The binder covers an acidic patch on an antibiotic biosynthesis monooxygenase from Rhodobacterales. This surface is mostly loops, rich in aspartate and glutamate, with a few nonpolar side chains among them.

Target sequence: MRCVTITYEYEGDDMVWVANCEAFINAVGNDPGAAGFSYQVAVADDGITRVHWGRWNSDAVLRHVQAQEYFKTFDAKLRQMADGPLTTITGEMRDHTDDWHARAPDAAYPDPSLPE

Starting design, an 81-residue minibinder: NRNDEDMTEAEQREKLRSILGNQETRIQALLQRLPTDESMEEILRTLAESQAMAESGDFNYQETKQKVKELIRLVFQAEQR

Predicted structure:
């Protein structure tokens, strides 16, 4: 499984950045050919640095996503909007925990041996 | 599209004015939901200083940009409250 981390500074309108990221995330979620492609975006505590994480289970899945118009639009806008260079680090994913949703943010599966 | 070194002074000022306009909108939203405490007073002072630096006859792009980055950080942190 391959992965990518992208970091860059963004000083523009936050609503524009959110809309561009949301459009990409939703398009990936609606694309059956993107099954096995995962992507997350974040704002660092400085309010300026943006961090993207992507991972895919095969080269074919990545090539499918990169061929889509929604990816080309996102990539072009991102490169236009960034207030400096993009730092891109690619790699091989060696280990991970389960998905954060699978770890239930509360006691969604209470132990029946507990008093309450 | 252009790095900071390729910009004229007029382009640098206009970029900083655009950024400050975005922060003003965010600050107005914060003022509607947060009390005017020391943190919010610091934000308002930093905004005023950034605006004065951007319009200064002795304009220094890098110093003004650092002040604006400080403002963005303060605004972002206040938005998490």
């Amino acid at each position: 499984m391959r992965c990518v981390t992208i970091t860059y500074e963004y000083e523009g309108d936050d609503m524009v950045w959110v809309a561009n990221c949301e459009a990409f995330i939703n398009a990936v979620g609606n694309d059956p050919g993107a099954a096995g492609f995962s992507y997350q975006v974040a704002v660092a505590d400085d309010g300026i640095t943006r961090v993207h994480w992507g991972r895919w289970n095969s080269d074919a899945v990545l090539r499918h996503v990169q061929a889509q118009e929604y990816f080309k639009t996102f990539d072009a806008k991102l490169r236009q909007m960034a207030d400096g260079p993009l730092t891109t680090i690619t790699g091989e994913m060696r280990d991970h925990t389960d998905d954060w949703h699978a770890r239930a943010p509360d006691a969604a599966y209470p132990d029946p041996s507990l008093p309450e | 599209n252009r790095n900071d070194e390729d910009m004229t002074e007029a382009e640098q000022r206009e970029k900083l004015r655009s950024i400050l306009g975005n922060q003003e909108t965010r600050i107005q939203a914060l003022l509607q939901r947060l009390p005017t405490d020391e943190s919010m007073e610091e934000i308002l002072r930093t905004l005023a200083e950034s605006q004065a630096m951007a319009e200064s006859g002795d304009f220094n792009y890098q110093e003004t940009k650092q002040k604006v980055k400080e403002l963005i950080r303060l605004v972002f942190q206040a938005e998490q409250r």

From binder helix 1, Lys15 forms a salt bridge with target Asp83, while Ile19 and Asn22 rest against target Glu11 and Asp13, respectively. From helix 3, Lys69 pairs with target Glu9, and Ile72, Arg73 and Phe76 cover the target stretch from Val43 to Ile48.

Each variant is made from the best design so far, the incumbent, and compared with it. All structures and outcomes here are computed predictions about the interface, not measurements.

## Variant 1: I72V

Once I72V is made, the predicted interaction with the target is undermined. Valine at this helix 3 position still meets target Gly47 and Ile48, but with one carbon fewer it probably fits less snugly. A new salt bridge from binder Arg2 to target Asp83 does not compensate, and Ile72 stays.

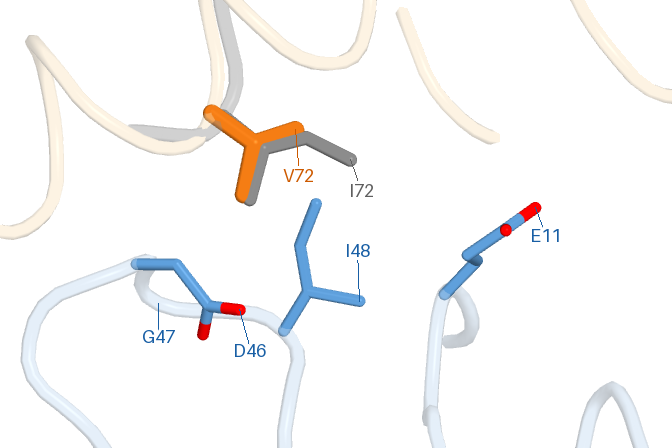
I72V beside target Glu11, Gly47 and Ile48, with the old side chain gray, the new one orange and target residues blue. In every panel, a dashed line is a polar contact in that particular model; some don't hold up in repeat predictions, and the text doesn't count them.

## Variant 2: K15R

Following K15R, the binder is predicted to bind about as strongly as before. Arginine keeps the salt bridge from helix 1 to target Asp83 and also reaches Glu11. Either positive side chain seems to suit these acids, and the incumbent keeps lysine.

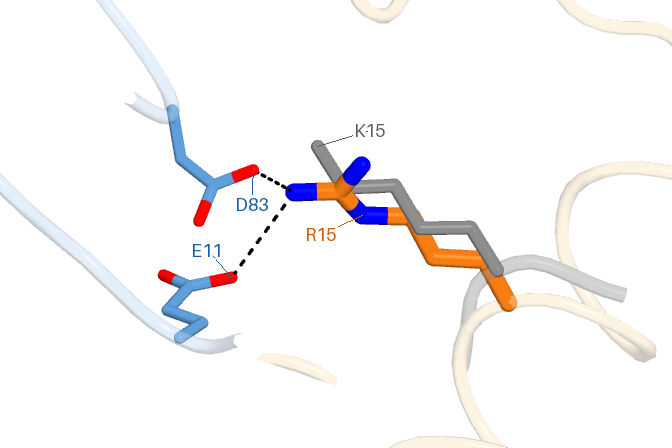
K15R with target Glu11 and Asp83.

## Variant 3: Q77E

If Q77E goes ahead, the incumbent is expected to remain the better binder. Gln77 on helix 3 only grazes target Asp45, and glutamate makes no lasting contact. A negative charge so near an acidic loop is plausibly repelled. The swap is dropped.

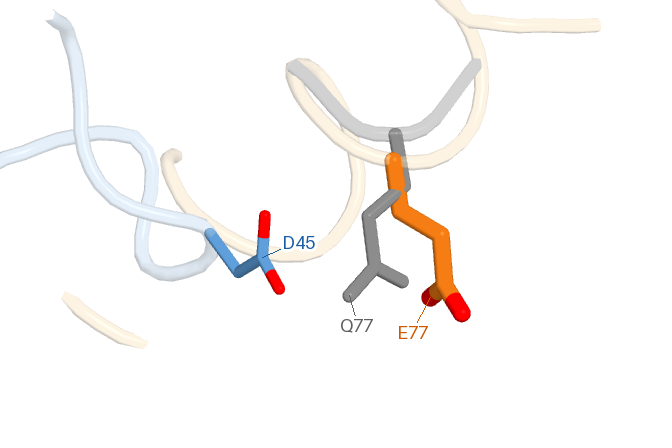
Q77E near target Asp45.

## Variant 4: N1S

With N1S in place, the modelled interaction is essentially preserved. Asn1, in the binder's opening loop, brushes target Gln80, whereas serine finds no regular partner. Losing so marginal a contact appears to cost little, and the incumbent stands.

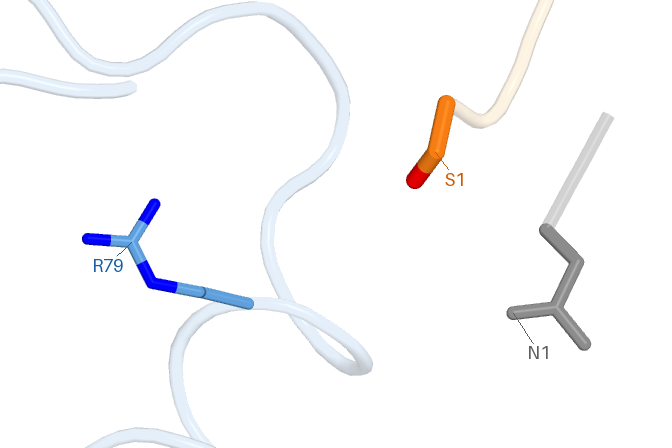
N1S near target Arg79, with the old binder laid onto the new pose.

## Variant 5: I72F

Following I72F, predicted binding is about as strong as before. Phenylalanine retains the contacts with target Gly47 and Ile48 and extends to Glu11, while binder Arg73 gains a main-chain hydrogen bond to the backbone of target Asp46. There is evidently room for a larger nonpolar group, but no net benefit, so Ile72 remains.

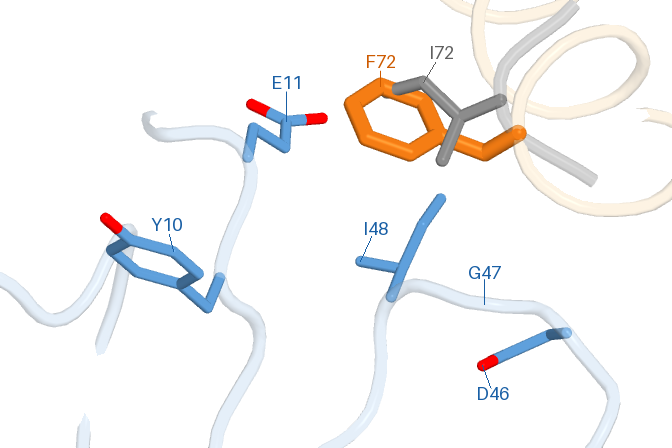
I72F among target Tyr10, Glu11, Asp46, Gly47 and Ile48.

## Variant 6: R73A/F76K

If R73A/F76K goes ahead, the incumbent is predicted to be by far the better binder. On helix 3, Arg73 lies against target Asp46, and Phe76 against target Val43, Asp45 and Gly47. With the first shortened and the second charged, the binder cannot be placed reliably. Either swap could be responsible, and neither is kept.

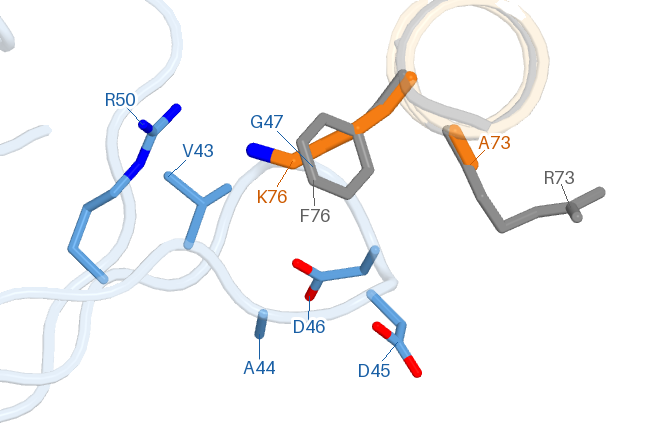
R73A/F76K laid onto the earlier design's pose, beside target Val43 through Gly47 and Arg50.

## Variant 7: M7L

Once M7L is made, the computed interaction is much the same. Neither methionine nor leucine in this binder loop holds a contact with the target, and Met7 stays.

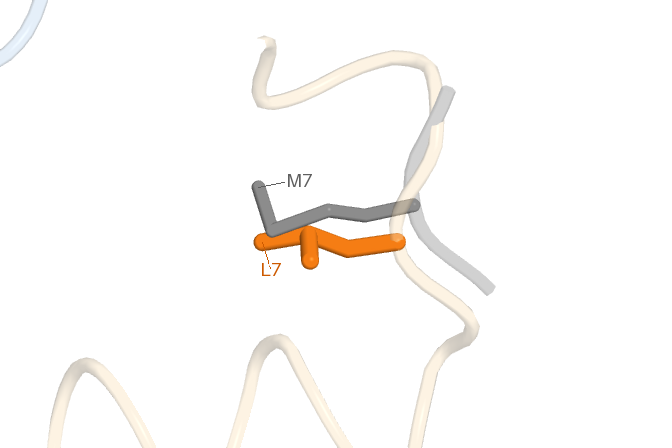
M7L, with no target residue close enough to draw.

## Variant 8: K69D/F76R

Following K69D/F76R, the binder is predicted to bind far more weakly, and both swaps are discarded. No dependable bound arrangement emerges. Aspartate puts a negative charge where binder Lys69 pairs with target Glu9 and leans on Ile48, while arginine replaces the ring covering target Val43. Both changes look unfavorable, but their effects cannot be separated.

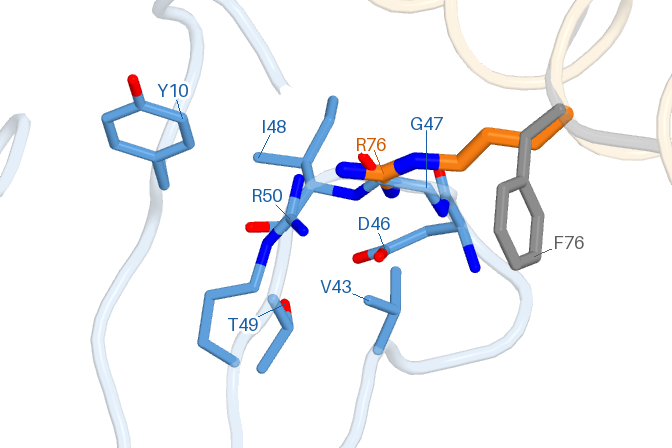
F76R with the variant laid onto the earlier design's pose, near target Val43, Asp46, Gly47 and Ile48.

## Variant 9: I72Q

If I72Q is adopted, the incumbent is expected to bind better than the variant. Glutamine still touches target Ile48 but loses Gly47. Taken with valine and phenylalanine, this suggests that binder position 72 needs both nonpolar character and enough bulk. Isoleucine is retained.

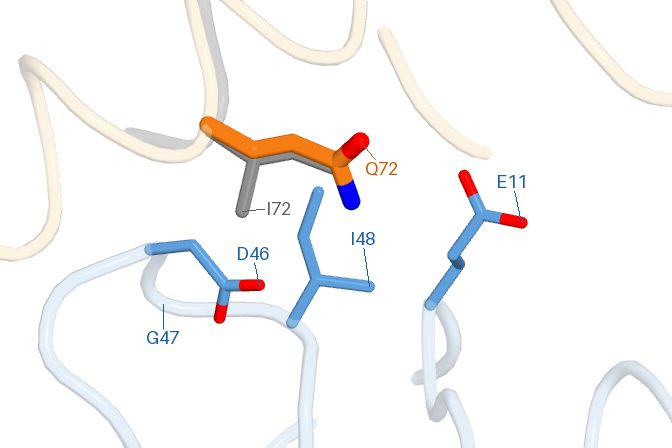
I72Q beside target Glu11, Asp46, Gly47 and Ile48.

## Variant 10: F76I

Once F76I is made, the predicted interaction is severely undermined. Binder Phe76 lies across target Val43, Asp45 and Gly47, but with isoleucine the binder's placement becomes uncertain. This lone swap indicates that hydrophobicity is not enough: a flat ring probably fits against the loop backbone as a branched side chain cannot. The swap is rejected.

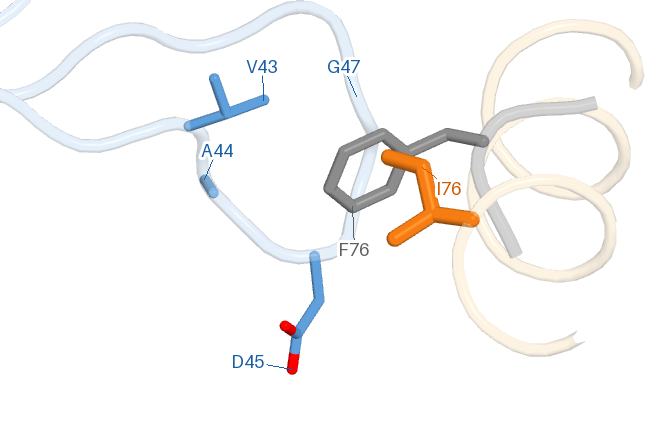
F76I with target Val43, Ala44, Asp45 and Gly47.

## Variant 11: N1Y

Following N1Y, the binder is predicted to bind more strongly. Where asparagine merely skims target Gln80, tyrosine settles against target Ala82, Asp83, Gly84 and Pro85, and its backbone hydrogen-bonds to that of target Arg79. The broad ring may anchor the binder's terminus in a way that the smaller asparagine and serine cannot. This variant becomes the incumbent.

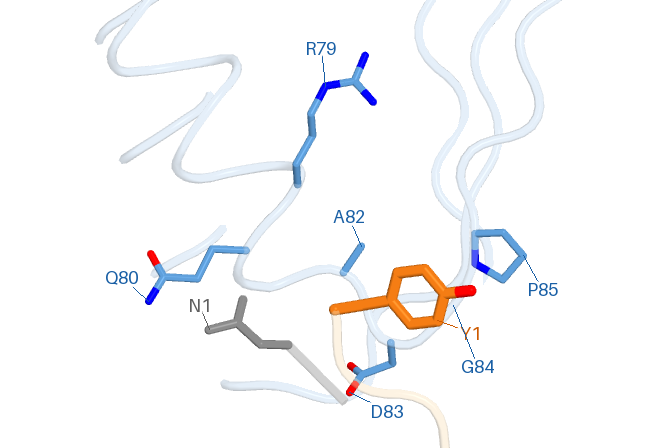
N1Y with target Arg79, Gln80 and Ala82 through Pro85.

## Variant 12: R73Y

If R73Y goes ahead, the incumbent is modelled as the better binder. Tyrosine keeps the contact from helix 3 to target Asp46 and adds Asp45, yet it removes a positive charge beside these acids. That attraction may matter more than the extra packing, and Arg73 stays.

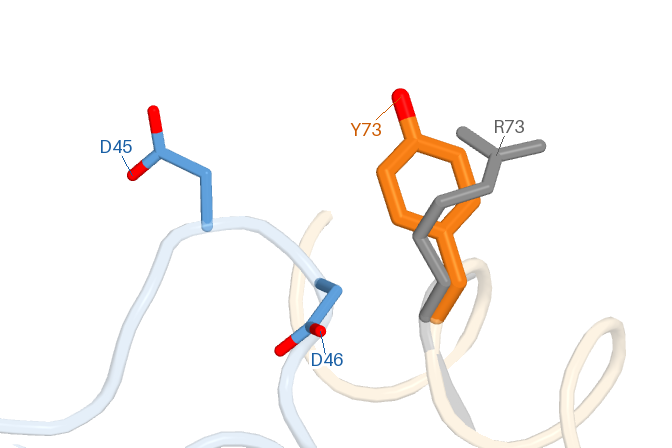
R73Y beside target Asp45 and Asp46.

## Variant 13: I72V/F76M

Once I72V/F76M is made, the computed interaction is greatly weakened. In the incumbent, Ile72 touches target Glu11, Gly47 and Ile48, and Phe76 covers target Val43, Asp45 and Gly47; the variant has no trustworthy docked position. Valine is unfavorable alone in the starting design, and losing the ring probably adds to the damage. Neither swap is carried forward.

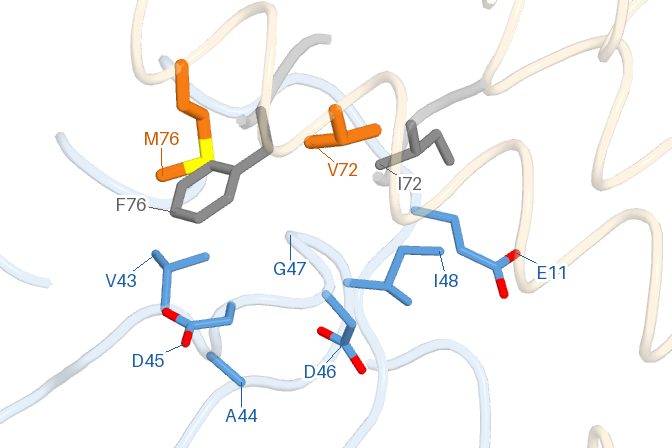
I72V/F76M with target Glu11 and Val43 through Ile48.

## Variant 14: K69R

Following K69R, predicted binding is stronger. Arginine on helix 3 preserves the salt bridge to target Glu9 and the contact with Ile48, and also pairs with Glu11. Its wide guanidinium group seems well suited to spanning neighboring carboxylates. Target Glu11 meanwhile gains a salt bridge to binder Lys15 and loses contact with binder Ile72. Arg69 joins Tyr1 in the incumbent.

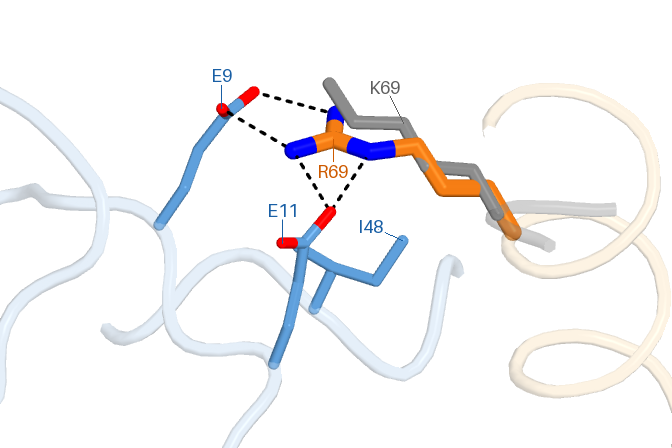
K69R with target Glu9, Glu11 and Ile48.

## Variant 15: N22F/A54V

If N22F/A54V goes ahead, the incumbent is expected to be roughly matched as a binder. Phenylalanine on helix 1 keeps asparagine's contact with target Asp13 and adds Gly12. Position 54, on helix 2, has no persistent target contact with either side chain. The incumbent is unchanged.

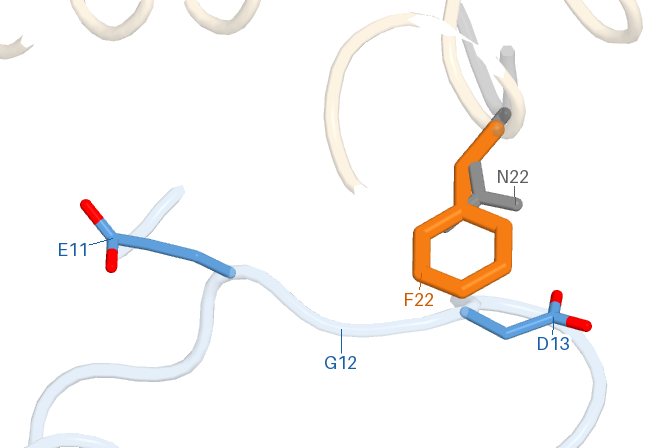
N22F near target Glu11, Gly12 and Asp13.

## Variant 16: N22F

Once N22F is made alone, the predicted interaction stays about level with the incumbent's. The ring again meets target Gly12 and Asp13, which suggests that A54V hides no benefit in the paired variant. The contacts do not explain why the added packing earns nothing. Asn22 stays.

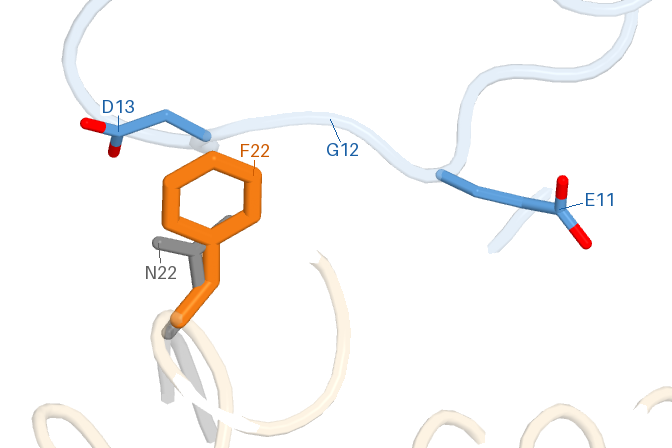
N22F beside target Glu11, Gly12 and Asp13.

## Variant 17: Q32E

Following Q32E, the binder is modelled to bind about as strongly as before. This helix 1 position does not engage the target before or after, so the added negative charge is probably too distant to matter. Gln32 is retained.

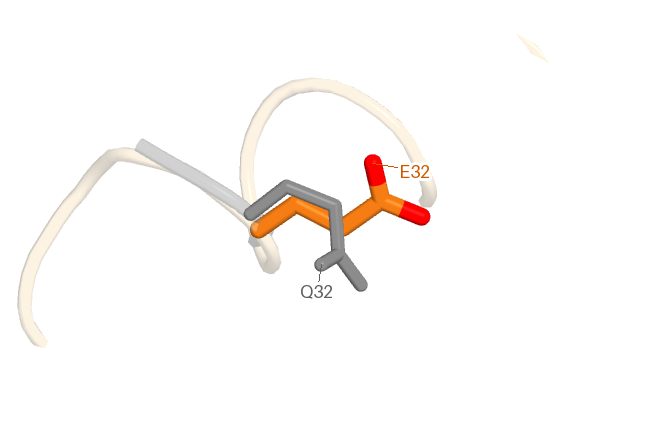
Q32E, with no target residue near enough to show.

## Variant 18: A29L

If A29L goes ahead, the variant is predicted to roughly equal the incumbent. Despite its greater length, leucine on helix 1 finds no more of a target partner than alanine does, and the swap is set aside.

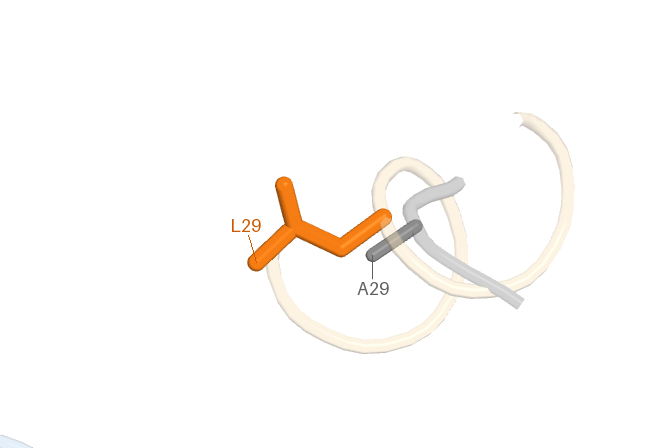
A29L, with no target residue within drawing range.

## Variant 19: I19N/F76Y

Once I19N/F76Y is made, the predicted interaction is strengthened, and both swaps are kept. On helix 1, Asn19 trades isoleucine's packing against target Glu11 for a hydrogen bond to that residue's backbone. On helix 3, Tyr76 keeps an aromatic ring over target Val43, Asp45 and Gly47.

Elsewhere, binder Arg69 and Ile72 gain packing against target Glu11, binder Lys15 loses its salt bridge to it, and binder Tyr1 slips off target Asp83. The new hydrogen bond may help seat the loop, but neither swap is tested alone, so the credit belongs to the pair.

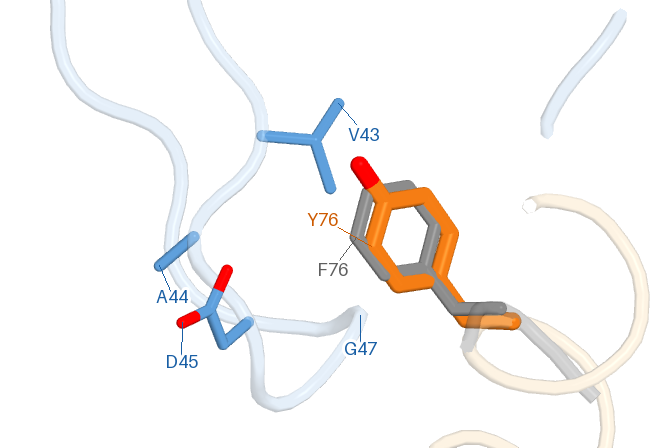
F76Y with target Val43, Ala44, Asp45 and Gly47.

## What the target wants

The best design overall carries N1Y/I19N/K69R/F76Y and is predicted to bind far better than the start, with a confidently modelled interface.

Final sequence: YRNDEDMTEAEQREKLRSNLGNQETRIQALLQRLPTDESMEEILRTLAESQAMAESGDFNYQETKQKVRELIRLVYQAEQR

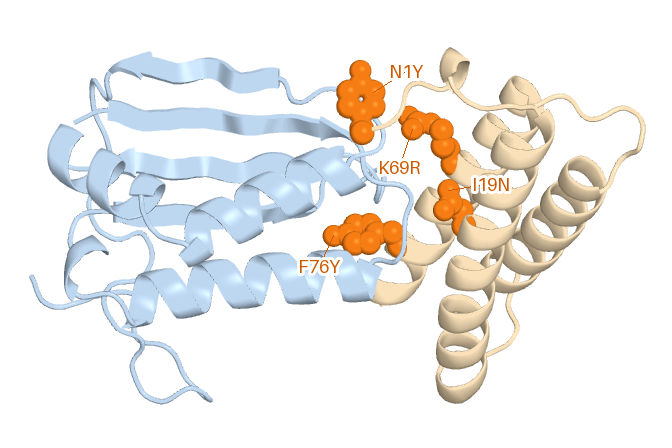
The whole final complex, with the target pale blue, the binder pale orange and side chains that differ from the start as orange spheres.

The predictions favor an interface built around binder helix 3. Position 76 needs an aromatic ring over target Val43, Asp45 and Gly47, and position 72 a nonpolar side chain at least as large as isoleucine against target Ile48. Positive charges surround this core: arginine at 69 for target Glu9 and Glu11, arginine at 73 beside target Asp46, and lysine or arginine at 15 for target Asp83. Tyrosine at binder position 1 adds an anchor near target Pro85, and asparagine at 19 is favored together with tyrosine at 76.

The predictions argue against removing the ring at 76, making 72 smaller or polar, replacing Arg73 with tyrosine, or placing an acid beside the target's acidic loop, as at 77. The swaps tried away from the interface change little, and extra contact alone, as at binder position 22, is no assurance of stronger predicted binding.